# An antibody Fv against a HicB family antitoxin

The target was a type II toxin-antitoxin system HicB family antitoxin from Longimicrobium sp.

Target sequence: MIYRDYTASYEFDADDGVLHGRVEGIRDIVTFEAERVEDLEREFQISVDVYLEHCARKGREPNRPGEQRKRAAS

Starting Fv, numbered sequentially along each chain: VH: EVQLVESGGVLVKPGGSLKLSCAASGFNFDYYGMSWVRQTPEKRLEWVATIRRNGENTYYTDDVKGRFTVSRDNARNNLFLQMSHLRSEDTGIYYCSRHYHGGVFAFWGRGTTLTVSS VL: DIQMTQSPTSLSVSVGETVTITCRISENVNNRLAWYQQKEGKSPQLLVYAASVLGDGVPSRFSGSGSGTQYSLKINSLQSEDFGNYYCQHYKYKSSTFGGGTKVEIK

Modelled complex:
């Protein structure tokens, strides 16, 4: 799945009986959940939109896929 | 600005019914799951109910199943908690909370106080 | 049913001290664990989520750690505004439970 340059993976959570998704390649935690496989793409897209709106409201630069902060750049 | 404002808390006798409301503004309400959390007079926090953003998936703590119903009106940006068969143990401050990623309770309203007493 | 055991129940400390609060959980919550601060007369506020991620605007003297069934909140060099109640919480998809709370007060 690709949306606004973000990608995601998902796995089945047997404890809750739900699919847990996460946006990959970023340090910030961006997750989504779906009870059915057919809902995963929609939930992913909303999770990205929520993340970007949150960053914009806080004046914070969102993490982008493939962007790596240098360890010594602090 | 994100705002969550709870209302409807009053004094009610045991066995009574009451509907709490939470008015939301400053964000796309239908993008977020929501929860009700109560705080007892002893200052304990207790999760009460969760509703997912589409209103189809609801979850309750065991203590309130069959007595409480959480619902939402996405067109009007409102979250509700319908309560029935109230007990003295239901006394507390009721908060609504907007989720962030993973379902964490990231934003909280100011609360509304329910007292269930003879 | 997930049981949450938070310790200590209370602390009496001075400004500048380091505080650790522990949350033990009856099962693995896969780092879906949060910490909240509640000051007198206010609503709870998120400090940490996903076990170790600071919420927006939370001072770096706060840190979360742990995994599996045991998690900790640490406050380095406690400040006067840090007195209040602290709660851990799991937030699994179908349920949530809070710890019993820890009151942090001035010695």

Every structure and outcome here was computed, and none was measured.

## The heavy loops and the target's helical face

The first variant carried heavy Y100Q, replacing a CDR-H3 tyrosine that lay against target Val50 and His54. With this swap, the binder was predicted to hold the target less firmly, and the starting design remained the incumbent. Glutamine only grazed those residues, while neighbouring heavy His101 lost its contacts with target Val30, Thr31 and Ser47. The ring probably helped to position the loop.

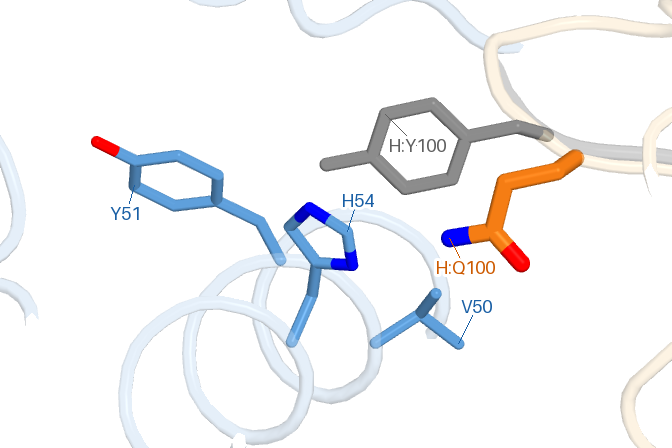
Heavy Y100Q is shown with the old side chain in gray, the new one in orange, and target Val50, Tyr51 and His54 in blue. These views use one predicted model apiece and draw its polar contacts as dashes; a bond that most other predictions lack is treated as absent in the text.

Next came heavy Y31R with light K94R. Heavy Tyr31 had rested on target Ile46 and Val50, and light Lys94 had hydrogen-bonded to the backbone of target Asp16. The pair appeared to boost modelled binding and was carried forward. Heavy Arg31 still touched Val50 and formed a salt bridge with target Glu53. Light Arg94 bonded to the backbone of target Asp16 and Gly17 and paired with Glu35. Both arginines plausibly suited the acidic surface, although neither was tested alone.

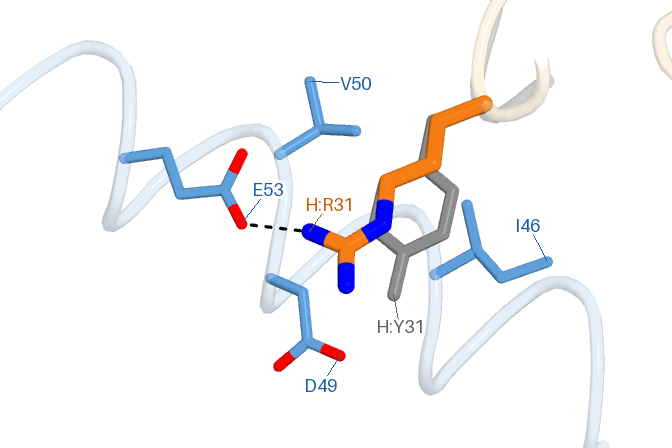
Heavy Y31R is shown beside target Ile46, Asp49, Val50 and Glu53.

## The light loops and the acidic patch

Light R32H/Y93Q altered two contact residues. Light Arg32 had hydrogen-bonded to target His20, while light Tyr93 had covered target Val18, Glu33 and Glu35, bonding to Glu35 and the Asp16 backbone. Predicted affinity fell steeply. The variant could not be placed reliably on the target, so its contacts were unknown, and neither swap could be singled out.

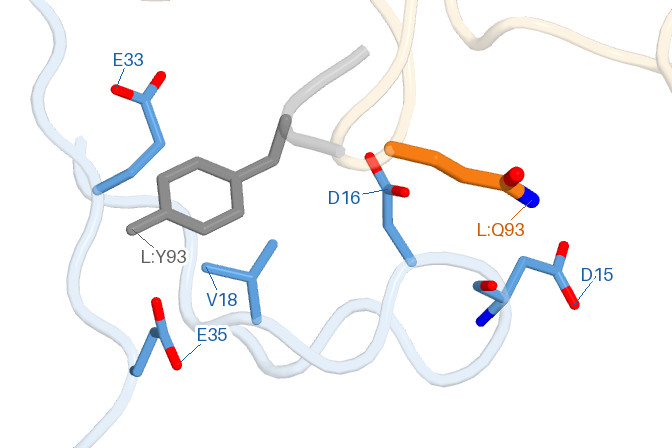
Light Y93Q is overlaid on the earlier design's pose, near target Asp16, Val18, Glu33 and Glu35.

Light K92A shortened a CDR-L3 lysine that leaned on target Asp16. In the prediction, the binder appeared to bind far less tightly. Again no dependable pose emerged, but losing a long, positive side chain beside an acidic loop was a plausible cause.

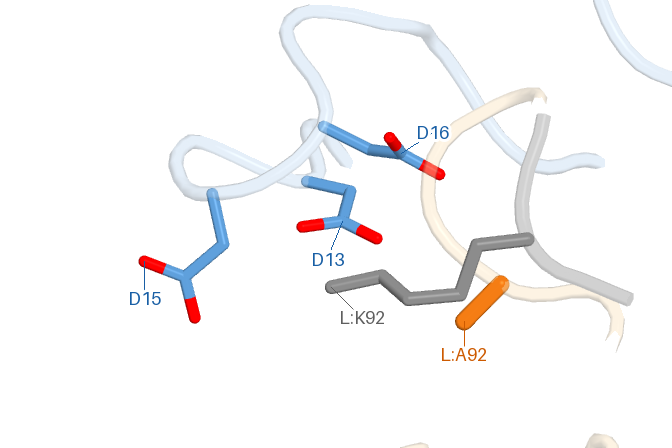
Light K92A is overlaid on the earlier design's pose, near target Asp13, Asp15 and Asp16.

Heavy R31Y/Y100F with light K92G/R94K restored two starting residues in place of the arginines paired with target Glu53 and Glu35. It also changed heavy Tyr100, on target Val50 and His54, and light Lys92, on target Asp16. This variant was expected to fall far short of the incumbent in binding. The restored residues resumed their original contacts, without the salt bridges. Heavy Phe100 found no lasting partner, light Gly92 scarcely reached Asp16, and heavy Gly102 lost its backbone bond to target Thr31. Any of these losses might have contributed.

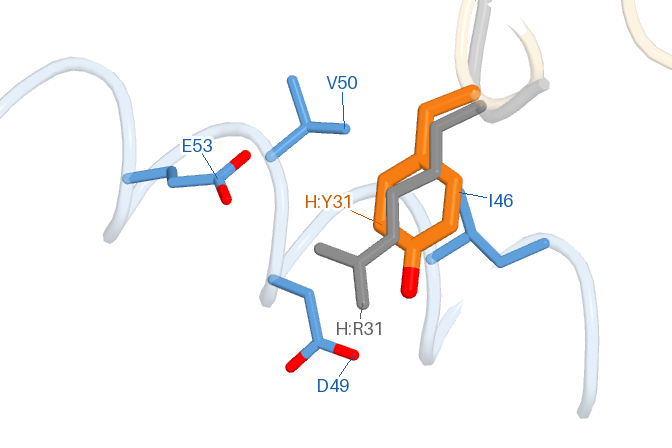
Heavy R31Y is shown beside target Ile46, Asp49, Val50 and Glu53.

## CDR-H3 and the flanking charges

Heavy T58K/H101F was combined with light N30R/K92R. Heavy Thr58 had made no stable contact, whereas heavy His101 had touched target Val30, Ser47 and Val50 and bonded to the Thr31 backbone. Light Asn30 had brushed target Asp13, and light Lys92 had rested on target Asp16. The computed binding outlook was favorable, and all four swaps entered the incumbent.

Heavy Phe101 gave up the hydrogen bond but kept the packing and extended it to target Tyr51, while heavy Lys58 remained unengaged. Light Arg30 formed salt bridges with target Asp13 and Asp15, and light Arg92 paired with target Asp16 and bonded to the Asp15 backbone. The unchanged light Arg32 traded packing on target His20 for bridges to Asp13 and Asp16, and heavy Tyr100 left target Val50. Better nonpolar packing and charge pairing may both have helped.

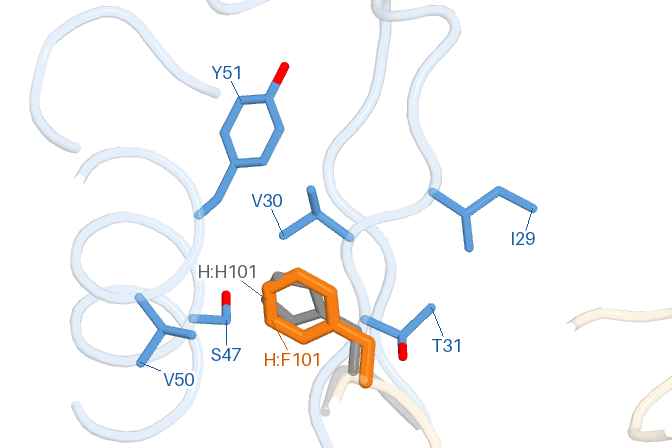
Heavy H101F is shown among target Val30, Thr31, Ser47, Val50 and Tyr51.

Heavy F101I put a branched aliphatic side chain where the ring had met target Val30, Ser47, Val50 and Tyr51. The binder was predicted to hold the target much less firmly. Isoleucine reached only Val30, and heavy Arg31 also lost touch with Val50. Hydrophobicity alone seemed insufficient without the breadth of a ring.

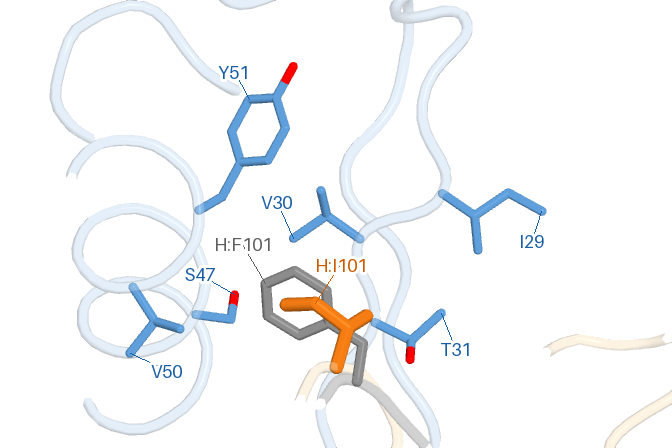
Heavy F101I is shown among target Val30, Ser47, Val50 and Tyr51.

Heavy R31I/N57K/F101W with light R92Y enlarged that ring. It also replaced heavy Arg31, heavy Asn57 and light Arg92, the respective partners of target Glu53, Glu35 and Asp16. The combination appeared to compromise modelled binding severely. Heavy Lys57 gained a salt bridge to Glu35, but heavy Ile31 and light Tyr92 offered only packing. Heavy Trp101 missed target Val50, and the bond from heavy Gly102 to target Thr31 disappeared. Lost charge pairs or extra bulk could have been responsible, so tryptophan itself was not ruled out.

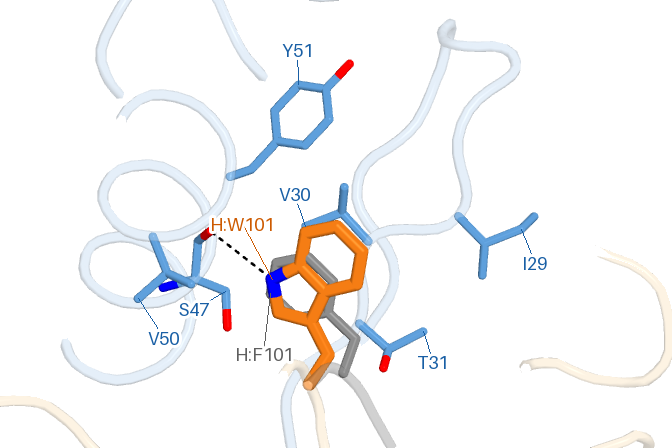
Heavy F101W is shown among target Val30, Thr31, Ser47, Val50 and Tyr51.

Light R92Y was then tried alone, removing the arginine that engaged target Asp16 and the Asp15 backbone. Predicted affinity went down. Tyrosine still lay against Asp16 but made neither polar contact. Light Arg30 also lost its bridge to target Asp13, and light Tyr93 its bond to target Glu35. Together with the alanine result, this suggested that the position needed positive charge as well as size.

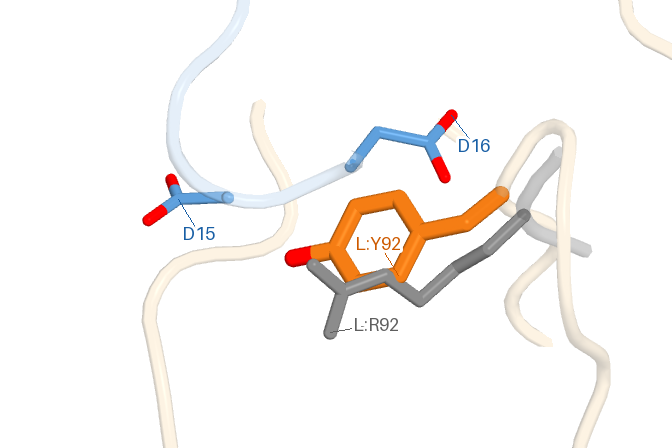
Light R92Y is shown beside target Asp15 and Asp16.

Heavy Y59N shortened a CDR-H2 residue that hydrogen-bonded to target Glu35. The modelled binder appeared to bind about as tightly, and the incumbent stayed. Asparagine made no persistent contact, and light Arg32 lost its bridge to target Asp16. The tyrosine's bond was perhaps dispensable because Glu35 had other partners in heavy Asn57 and light Tyr93 and Arg94.

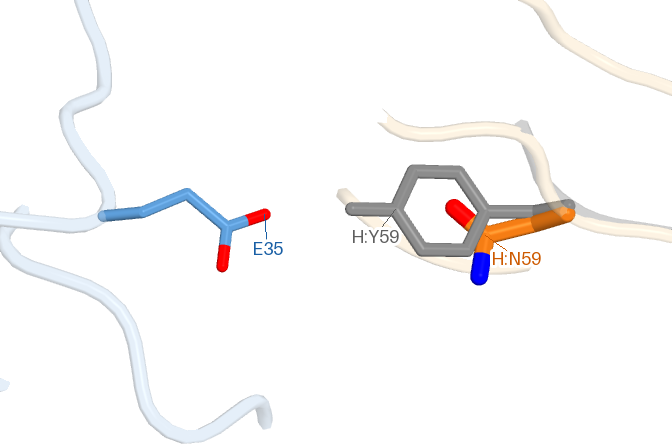
Heavy Y59N is shown beside target Glu35.

Heavy F101P exchanged the ring spanning target Val30, Ser47, Val50 and Tyr51 for proline. The variant was expected to trail the incumbent in binding by a wide margin. Proline touched only Ser47 and Val50, and heavy Gly102 lost its bond to target Thr31. A smaller surface and a constrained backbone probably both counted against it.

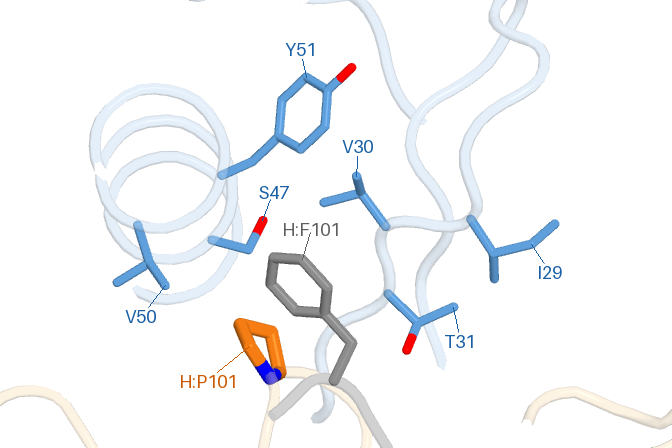
Heavy F101P is shown among target Val30, Thr31, Ser47, Val50 and Tyr51.

## CDR-H1 and the light chain's packing contacts

Heavy D30S changed a CDR-H1 aspartate that had no regular contact with the target. The predicted binding outlook was positive, and this variant became the incumbent. Serine made no lasting contact either, but nearby heavy Tyr32 gained a hydrogen bond to target Glu53. The benefit was presumably indirect, through a shift in the loop or less repulsion from the acidic target.

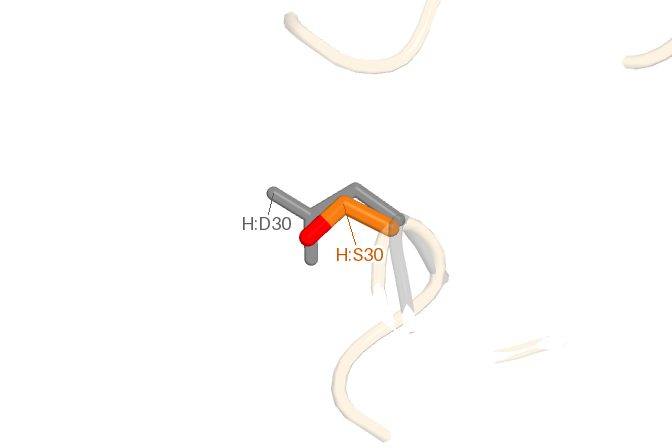
Heavy D30S is shown with no target residue close enough to be drawn.

Light Y93R replaced the ring that lay across target Asp16, Val18, Glu33 and Glu35 and bonded to Glu35. The binder was computed to hold the target less firmly. Arginine touched Val18 and formed a salt bridge with Glu33, but gave up Asp16 and Glu35, while light Arg94 lost its bond to target Gly17. Even among acidic residues, a new charge pair apparently could not replace a well-seated tyrosine.

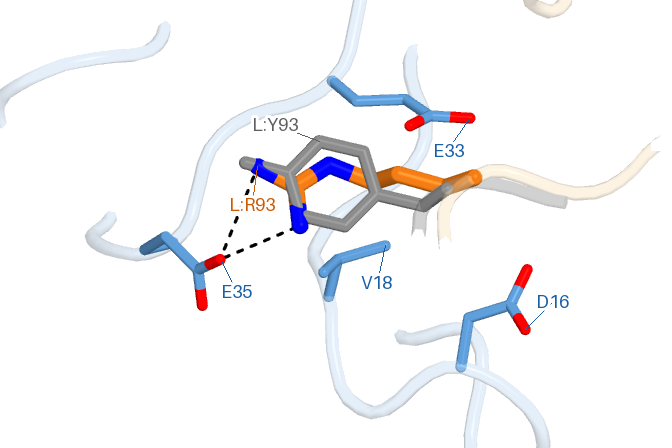
Light Y93R is shown beside target Asp16, Val18, Glu33 and Glu35.

Light A50L enlarged a CDR-L2 residue that only skimmed target Ile29. Predicted affinity stayed about the same, and the swap was not kept. Leucine did settle against Ile29, which suggested that extra packing there was worth little.

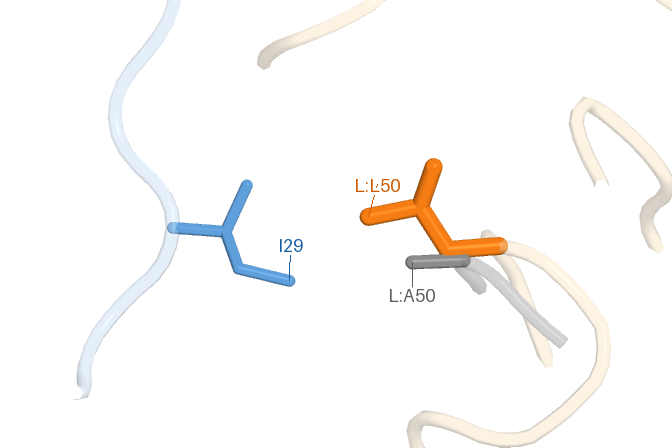
Light A50L is shown beside target Ile29.

## The aromatic pair in CDR-H3

Heavy F101H returned histidine to the site where phenylalanine touched target Val30, Ser47, Val50 and Tyr51. In the prediction, the binder appeared to bind much less tightly. Histidine recovered the bond to the target Thr31 backbone but lost Val50 and Tyr51. This reversal isolated one of the four swaps adopted together, and implied that broad nonpolar contact here outweighed a hydrogen bond.

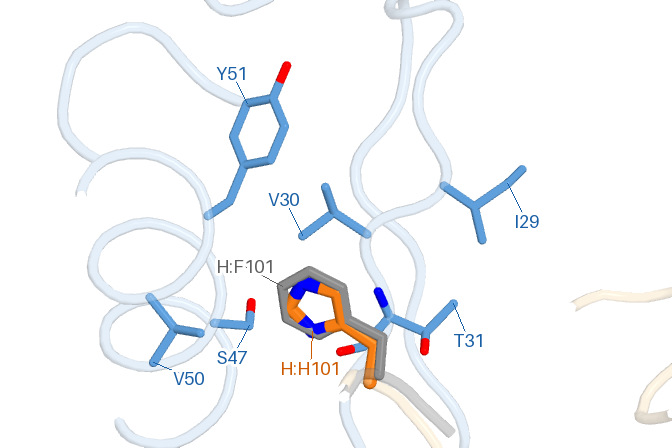
Heavy F101H is shown among target Val30, Thr31, Ser47, Val50 and Tyr51.

Heavy Y100T removed the adjacent ring, which rested on target His54. The variant was expected to bind far more weakly than the incumbent. Threonine found no steady partner, and heavy Phe101 gained contact with His54 while losing target Ser47. As with glutamine, removing the tyrosine seemed to unsettle its neighbour.

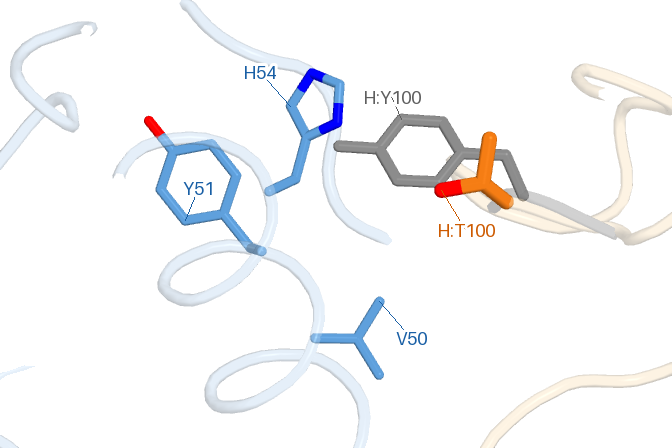
Heavy Y100T is shown beside target Val50, Tyr51 and His54.

## The interface as a whole

The best design carried heavy D30S/Y31R/T58K/H101F and light N30R/K92R/K94R. It was predicted to bind far better than the starting Fv, with a confidently modelled interface.

Final sequence: VH: EVQLVESGGVLVKPGGSLKLSCAASGFNFSRYGMSWVRQTPEKRLEWVATIRRNGENKYYTDDVKGRFTVSRDNARNNLFLQMSHLRSEDTGIYYCSRHYFGGVFAFWGRGTTLTVSS VL: DIQMTQSPTSLSVSVGETVTITCRISENVRNRLAWYQQKEGKSPQLLVYAASVLGDGVPSRFSGSGSGTQYSLKINSLQSEDFGNYYCQHYRYRSSTFGGGTKVEIK

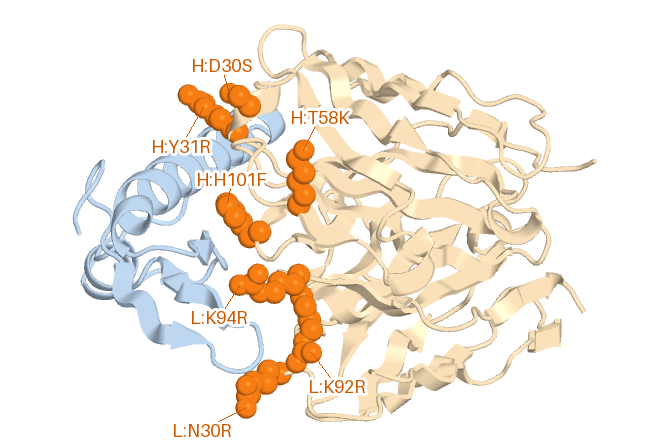
The final complex is shown with the target in pale blue, the binder in pale orange, and side chains that differ from the start as orange spheres.

The predictions favored an aromatic centre flanked by positive charge. In the heavy chain, that meant Phe101 across target Val30, Ser47, Val50 and Tyr51, Tyr100 on target His54, and the Gly102 backbone bonded to target Thr31. In the light chain, it meant Tyr93 over target Val18, Glu33 and Glu35, and a long, positive residue at position 92 facing target Asp16. Heavy Arg31, light Arg30 and light Arg94 paired with target Glu53, Asp15 and Glu35 respectively, although each was adopted only alongside other swaps. Neutral serine was preferred to aspartate at heavy position 30.

Heavy position 59 and light position 50 tolerated the swaps tried. The predictions argued against small polar residues at heavy 100, against histidine, isoleucine or proline at heavy 101, against removing the charge at light 92, and against trading the ring of light Tyr93 for another positive charge.